# Mutating a minibinder against F-box and leucine-rich repeat protein 17

The target was F-box and leucine-rich repeat protein 17 from Actinopteri.

Target sequence: FSCNACVEIIAKEGRSLKELYLVSCKITDHALIAIGQYSSSIETVDAGWCKEITDQGATQIARSSKSLRYLGLMRCDKVNEETVERLVLQYPHIVFSTVMQDCKRTLERAYQMGWSPNTSTAS

Starting binder sequence: DEERERLRELARQLVRVIKRRMGIPDDEEDEEVVELLMEDLEEYKEYHEEHYGGEDIFDVFEDWLEDQ

Predicted starting complex, target first:
């Protein structure tokens, strides 16, 4: 029994499914595509360390899910950061989690809190 | 403690790399940003322990830094 098949069943039958944590699971793009296709309620998917996820899976779930608010892609080595950067621009309602994006949001948050060379505690 | 100082140095390296990728000048110490990033990293560690079984956060981010 594959993790893809289990995820597909959960996506099809989980009428109130909002959060799915698949960290280090043996899934491929098929699992993400199934979630995007079948779940109308999903908000959070964490697929961190899923080494078989590619740009295609990340792109397709972002494109097809109307409810998704968070997609975890930490250390998905086959998902290019360039693609994630495009997805961030295309789907501003979704938080994409990679090392680069998480750190970038922290820097941007600090900037909004008045961080700058002129106002930081490091001046 | 040693783990907190290791985390702080990791956060500094992450901030430096990310600023370079964003095109932000590296002309001042970013200690407040580093502290905010440390807080986010600690929250990420707790999240991972809850859902995954406690993978070492240093391995995650150190491996990423090596790929840069």
């Amino acid at each position: 029994f594959s993790c893809n098949a289990c995820v597909e069943i959960i996506a099809k039958e989980g009428r109130s499914l909002k959060e799915l944590y698949l960290v280090s699971c043996k899934i491929t793009d098929h699992a993400l595509i199934a979630i995007g296709q079948y779940s109308s309620s999903i908000e959070t998917v964490d697929a961190g360390w899923c080494k078989e996820i590619t740009d295609q899976g990340a792109t397709q779930i972002a494109r097809s899910s109307k409810s998704l608010r968070y997609l975890g892609l930490m250390r998905c080595d086959k998902v290019n950061e360039e693609t994630v950067e495009r997805l961030v621009l295309q789907y501003p309602h979704i938080v994409f989690s990679t090392v680069m994006q998480d750190c970038k949001r922290t820097l941007e948050r600090a900037y909004q809190m008045g961080w700058s060379p002129n106002t930081s505690t490091a001046s | 403690d040693e783990e907190r100082e290791r985390l702080r140095e990791l956060a500094r390296q992450l901030v430096r790399v990310i600023k370079r990728r964003m095109g932000i000048p590296d002309d001042e110490e970013d200690e407040e940003v580093v502290e905010l990033l440390m807080e986010d990293l600690e929250e990420y560690k707790e999240y991972h322990e809850e859902h995954y079984g406690g993978e070492d956060i240093f391995d995650v981010f150190e491996d990423w830094l090596e790929d840069q």

All structures and changes in binding were computed, and none was checked by experiment.

## Candidate 1: V33R

With V33R, binding to the target was predicted to be poorer. Val33, in the binder's second helix, had rested against target Leu107, whereas the arginine could not be placed with confidence. A long, charged side chain was probably a poor partner for that hydrophobic spot. The starting design remained the incumbent, the best design so far.

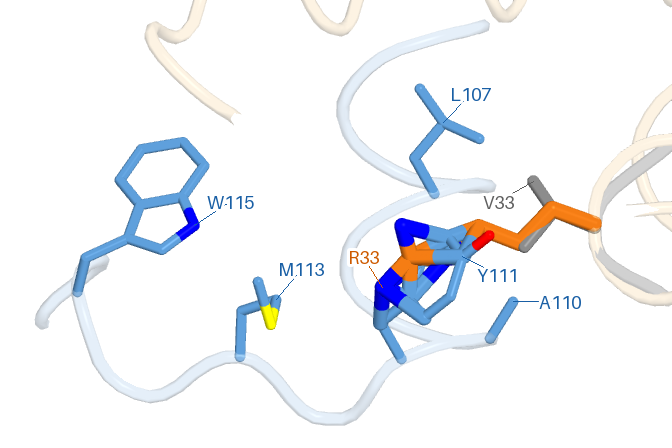
V33R, with the old side chain in gray, the new one in orange, and target residues including Leu107, Ala110 and Tyr111 in blue. Each close-up shows one of several predicted models, with close polar atoms joined by dashes; the text counts only contacts that most of the models share.

## Candidate 2: E32S

The E32S variant's predicted affinity was maintained. Neither glutamate nor serine at this second-helix position made a lasting contact with the target. Elsewhere, binder Asp67 lost its salt bridge to target Arg75 at no apparent cost, suggesting that this charge pair contributed little. The mutation was not kept.

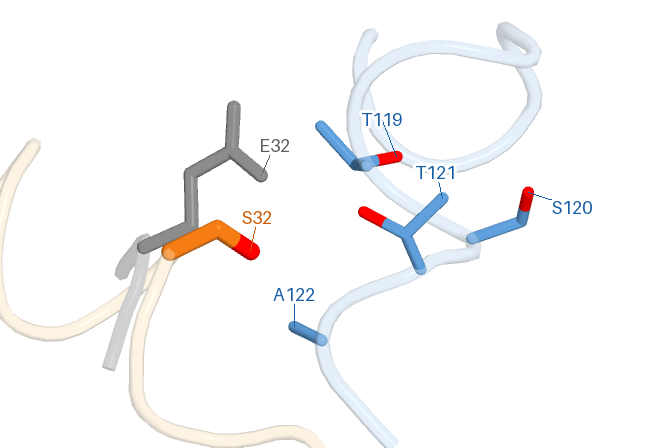
E32S, shown with target Thr119, Ser120, Thr121 and Ala122.

## Candidate 3: H51I

In this model, H51I appeared to leave the binder no better or worse at binding the target. His51, in the binder's second helix, lay against target Tyr21, and isoleucine did the same. The contact seemed to need no chemistry peculiar to histidine, and the incumbent stayed.

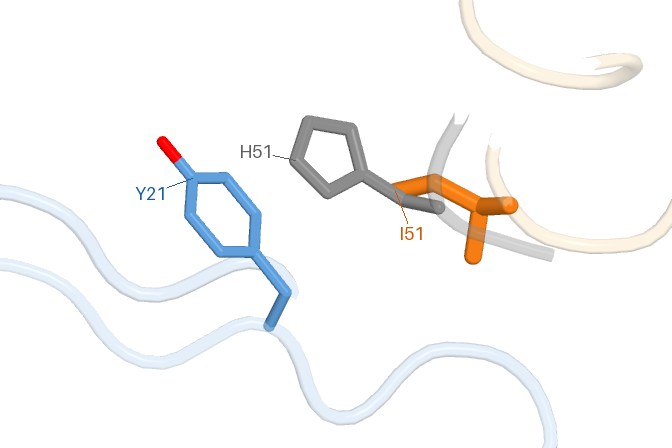
H51I beside target Tyr21.

## Candidate 4: E55D

The E55D variant's modelled grip was no tighter or looser than before. The mutation shortened a side chain in a binder loop while preserving its negative charge, and neither version engaged the target steadily. The salt bridge from binder Asp67 to target Arg75 again disappeared without evident penalty. The incumbent kept its glutamate.

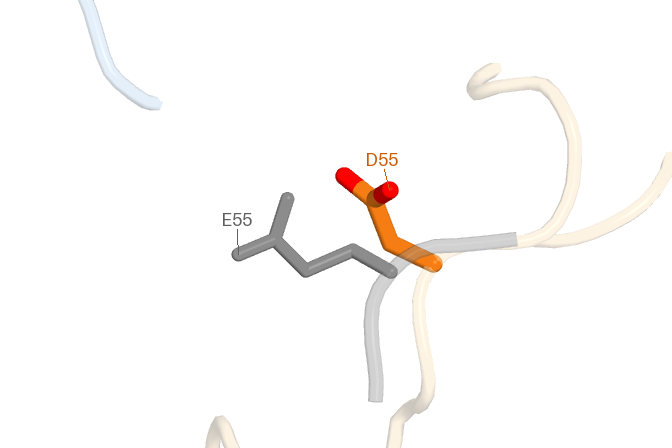
E55D, with no target residue near enough to draw.

## Candidate 5: V60F

With V60F, binding was expected to be better. Val60, in the binder's third helix, had touched only target Trp49. Phenylalanine kept that contact and also reached target Arg75 and Val99, so its broad ring plausibly covered surface that valine was too short to bury. Although binder Asp67 lost its salt bridge to target Arg75, this candidate became the incumbent.

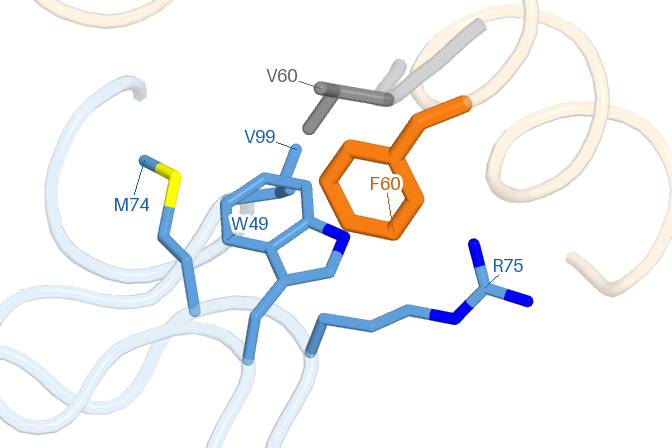
V60F among target Trp49, Met74, Arg75 and Val99.

## Candidate 6: E49R

The E49R variant's computed affinity decreased. This second-helix position had no stable target contact before or after the charge reversal. However, binder Ile57 came away from target Trp49, and binder Phe61 from target Met74. The cost may have come indirectly through the third helix, although the contacts did not show how. The mutation was discarded.

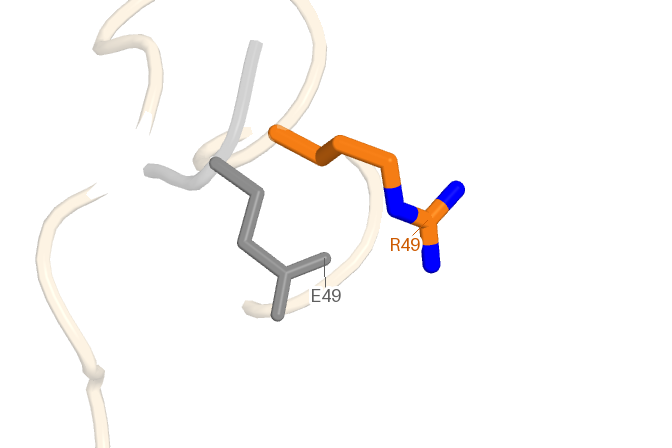
E49R, with no target residue within drawing range.

## Candidate 7: I18V

In the model, I18V appeared to make the binder better at binding the target. In the first helix, valine preserved isoleucine's contacts with target Met100, Cys103, Lys104 and Leu107, while binder Leu36 gained a contact with target Trp115. Trimming one carbon may have let the helices settle differently against the target. I18V joined V60F in the incumbent.

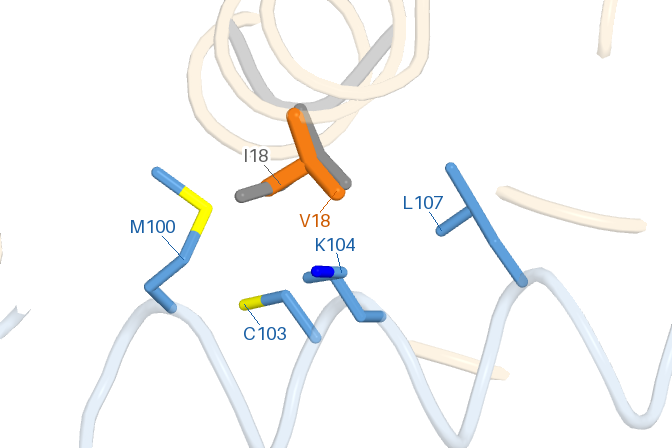
I18V facing target Met100, Cys103, Lys104 and Leu107.

## Candidate 8: W64F

The W64F variant's predicted grip was looser than before. Trp64, in the binder's third helix, had spanned target Val99 and Met100, but the smaller ring reached only Val99. Binder Glu32 also parted from target Trp115, and binder Leu36 from target Thr106 and Arg109.

A new contact between binder Ile24 and target Pro117, and a salt bridge between binder Asp63 and target Arg75, apparently did not compensate. Tryptophan's wider surface seemed useful here, and it was retained.

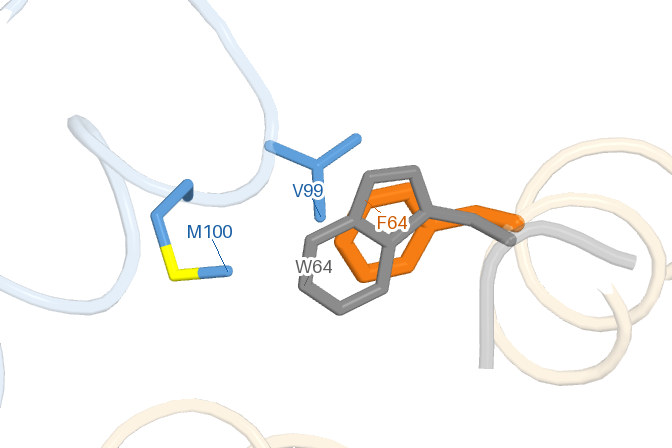
W64F beside target Val99 and Met100.

## Candidate 9: H48M

With H48M, binding was predicted to be poorer. His48, in the binder's second helix, had leaned on target Trp49, while methionine found no steady partner. Binder Leu36 also lost contact with target Thr106 and Arg109. A flat, rigid ring probably suited the target's tryptophan better than a flexible chain did, and the incumbent kept its histidine.

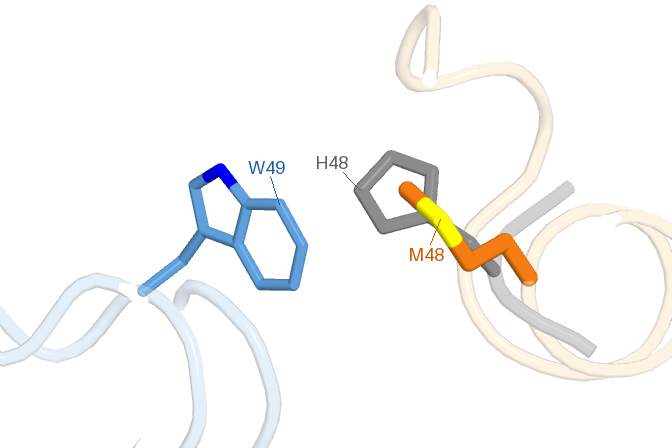
H48M next to target Trp49.

## Candidate 10: E28K, D30A and F60W

The computed affinity of the variant carrying E28K, D30A and F60W fell sharply. Binder position 28, in a loop, only grazed target Pro117 and Asn118 in either form. Position 30, in the binder's second helix, brushed the region around target Ser116 both before and after.

In the third helix, tryptophan kept phenylalanine's contacts with target Trp49 and Arg75 but missed Val99, and binder Val33 separated from target Leu107. The larger ring may have fitted badly, or the shift toward positive charge may have hurt. These effects could not be separated, and none of the mutations was kept.

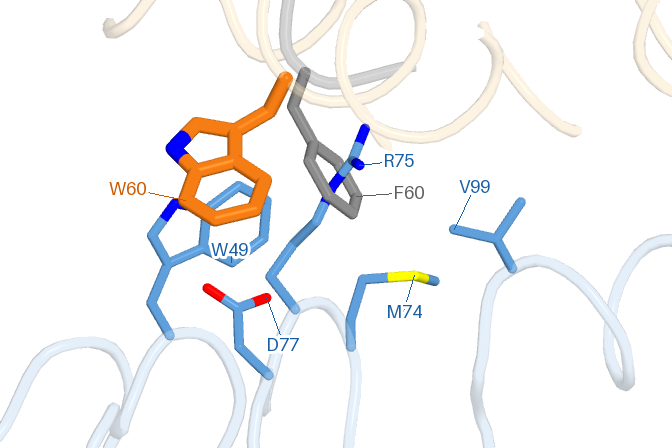
F60W with target Trp49, Met74, Arg75, Asp77 and Val99.

## Candidate 11: L14V, E32R and L36A

In this model, L14V, E32R and L36A together appeared to leave the binder far worse at binding the target. First-helix position 14 still touched target Cys103. In the second helix, binder Glu32 had rested on target Trp115, whereas arginine only skimmed that residue and target Met113. Binder Leu36 had covered target Thr106, Arg109, Ala110 and Trp115, but alanine scarcely reached even Thr106.

Binder Tyr47 and His51 also left target Tyr21, although binder Asp30 met target Trp115 and binder Glu55 formed a salt bridge with target Arg75. Lost packing along the second helix was a plausible cause, but no single mutation could be blamed. The incumbent stood.

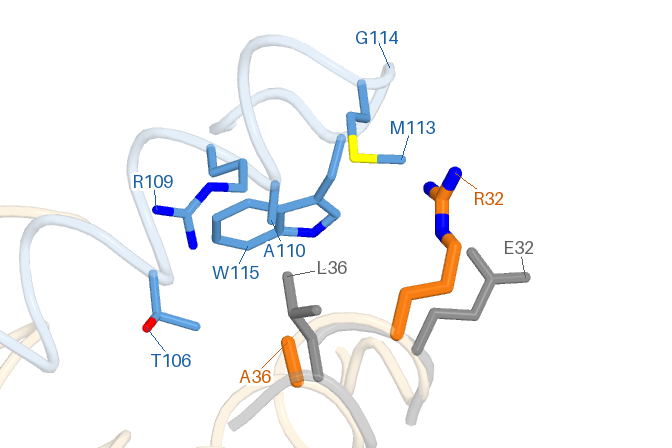
L36A and E32R near target Thr106, Arg109, Ala110, Met113 and Trp115.

## Candidate 12: K45F, F61Y and D67R

With K45F, F61Y and D67R, the binder's modelled grip was tighter than before. Its positions 45, in the second helix, and 67, in the third, had no persistent target contact in either form. Binder Phe61, also in the third helix, had touched target Met74 and Val99, while tyrosine touched only Val99. The contacts did not explain the gain, and the credit belonged to the set as a whole. All three mutations entered the incumbent.

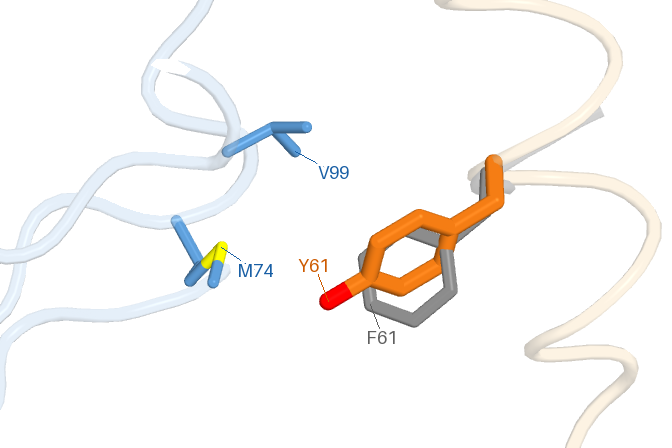
F61Y alongside target Met74 and Val99.

## Candidate 13: G54V

With G54V, binding was expected to be comparable. Neither residue at this binder loop position held on to the target. Glycine permits backbone angles that valine disfavors, but the loop apparently tolerated the restriction. The mutation was not carried forward.

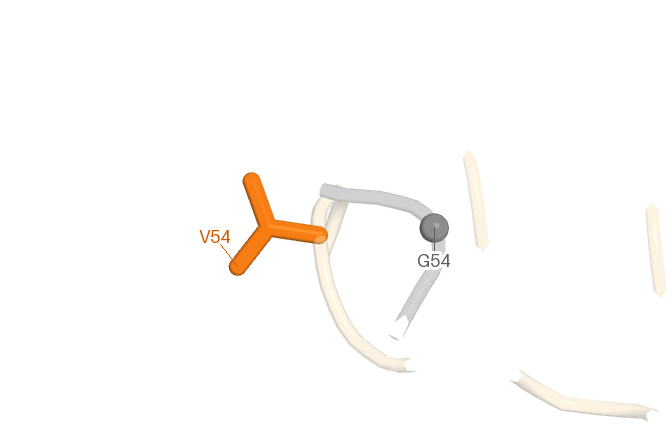
G54V, with no target residue close enough to appear.

## Candidate 14: D26A

The D26A variant's predicted affinity held steady. This binder loop residue had no regular target contact with or without its charge. Elsewhere, binder Tyr52 gained a hydrogen bond to target Asp46, and binder Phe60 reached target Met74. Extra contacts in a model thus did not guarantee an improvement, and the incumbent was unchanged.

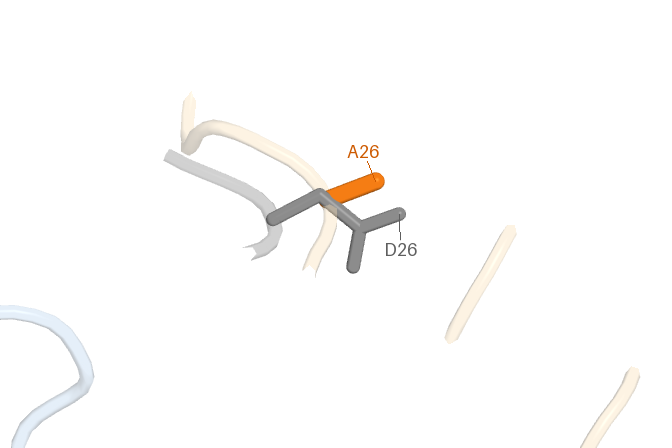
D26A, with no target residue near enough to be shown.

## Candidate 15: V18G, L36V and Y52L

In the model, V18G, L36V and Y52L appeared to leave binding no better or worse. Glycine gave up valine's first-helix packing and only brushed target Cys103 and Leu107. In the binder's second helix, position 36 exchanged its contact with target Ala110 for glancing ones with Thr106 and Arg109, while position 52 kept target Trp49 but lost Val23.

Binder Leu14 and Val33 left target Cys103 and Leu107, respectively, and binder Arg21 lost its salt bridge to target Glu85. In return, binder His48 and His51 reached target Val23, and binder Phe60 reached target Met74. These gains may have offset the losses, so the tie did not show that each mutation was harmless alone. None was adopted.

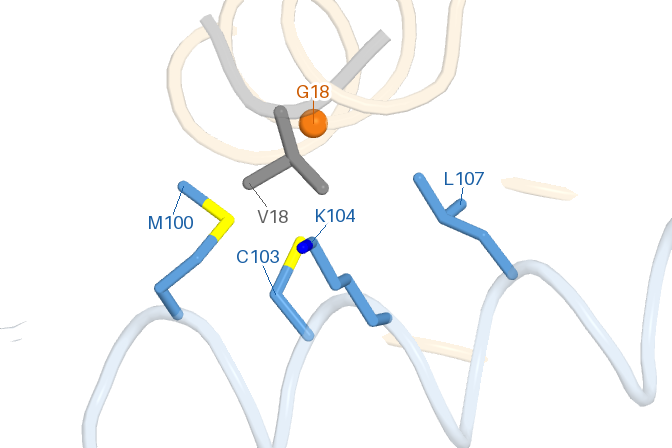
V18G opposite target Met100, Cys103, Lys104 and Leu107.

## Candidate 16: Y44L, Y61K and D63Y

With Y44L, Y61K and D63Y, the predicted grip was far looser than before. Binder Tyr44, in the second helix, had lain against target Met74. In the third helix, binder Tyr61 had met target Val99, while binder Asp63 had no consistent partner. None of the replacements could be positioned reliably. Removing aromatic rings from hydrophobic target residues may have been costly, but the individual effects were unresolved. The candidate was dropped.

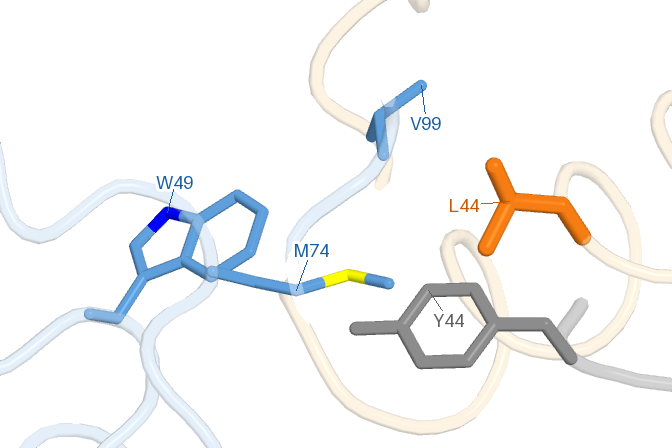
Y44L with target Trp49, Met74 and Val99.

## Candidate 17: V33A

With V33A, binding was predicted to be comparable. Valine in the binder's second helix had contacted target Leu107 and Ala110, whereas alanine only grazed Ala110. Binder Phe60 also gained a contact with target Met74. Taken with V33R in the starting design, this suggested that the position tolerated a smaller side chain more readily than a long, charged one. Valine stayed.

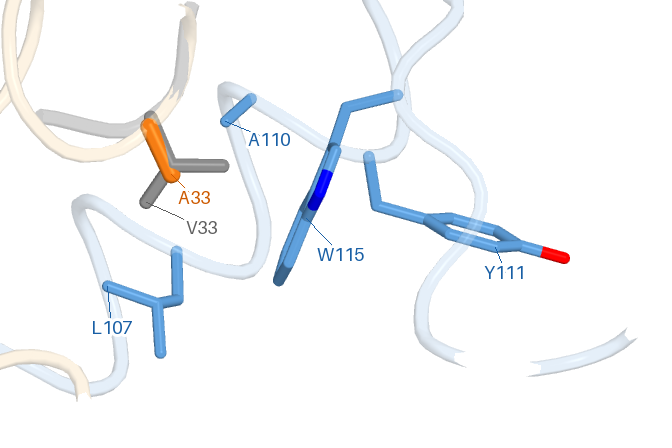
V33A near target Leu107, Ala110, Tyr111 and Trp115.

## Candidate 18: E32R

The E32R variant's computed affinity was maintained, and the incumbent remained. Neither side chain at this second-helix position engaged the target steadily. This hinted that L14V or L36A mattered more in candidate 11, although the comparison was imperfect because binder Glu32 had touched target Trp115 in that earlier incumbent.

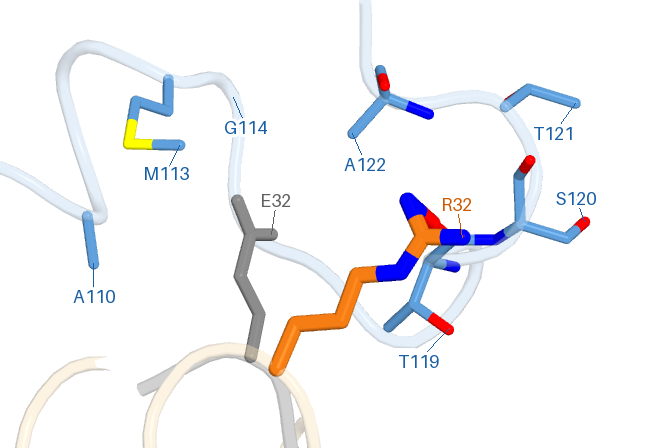
E32R with target residues including Ala110, Met113 and Thr119.

## The best design

The best design was candidate 12, which carried I18V, K45F, V60F, F61Y and D67R. It was predicted to bind far better than the starting design, and its interface was modelled with confidence.

Final binder sequence: DEERERLRELARQLVRVVKRRMGIPDDEEDEEVVELLMEDLEEYFEYHEEHYGGEDIFDFYEDWLERQ

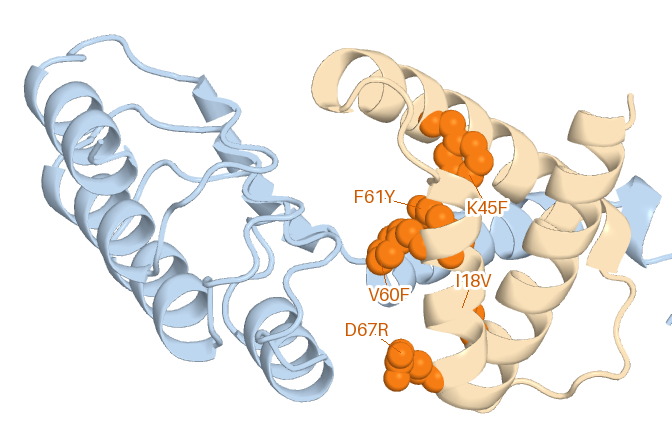
The whole final complex, with the target in pale blue, the binder in pale orange and the side chains that differ from the start as orange spheres.

## What the predictions favored

Around target Trp49, Met74, Arg75, Val99 and Met100, the predictions favored aromatic side chains. The clearest evidence came from single mutations in the binder: phenylalanine outperformed valine at 60, tryptophan outperformed phenylalanine at 64, and histidine outperformed methionine at 48. Binder Tyr44, Tyr52, Ile57 and Tyr61 completed this patch, though none was tested alone.

Along the target helix from Met100 to Tyr111, the predictions favored modestly sized hydrophobic side chains, with valine over isoleucine at binder position 18 and valine or alanine at 33. Binder Leu14, Met22, Ile24, Leu36 and Leu37 supplied further packing. Binder Asp40 paired with target Thr106 and Arg109, and binder Arg21 with target Glu85, but neither was mutated, so their importance remained uncertain.

The predictions argued against arginine at binder positions 33 and 49, and against shrinking the ring at 64 or removing it at 48. The largest predicted losses came from combinations that included F60W, L14V with L36A, or Y44L with Y61K, so those mutations merit caution without being individually at fault. Single mutations in the binder's loops made little predicted difference.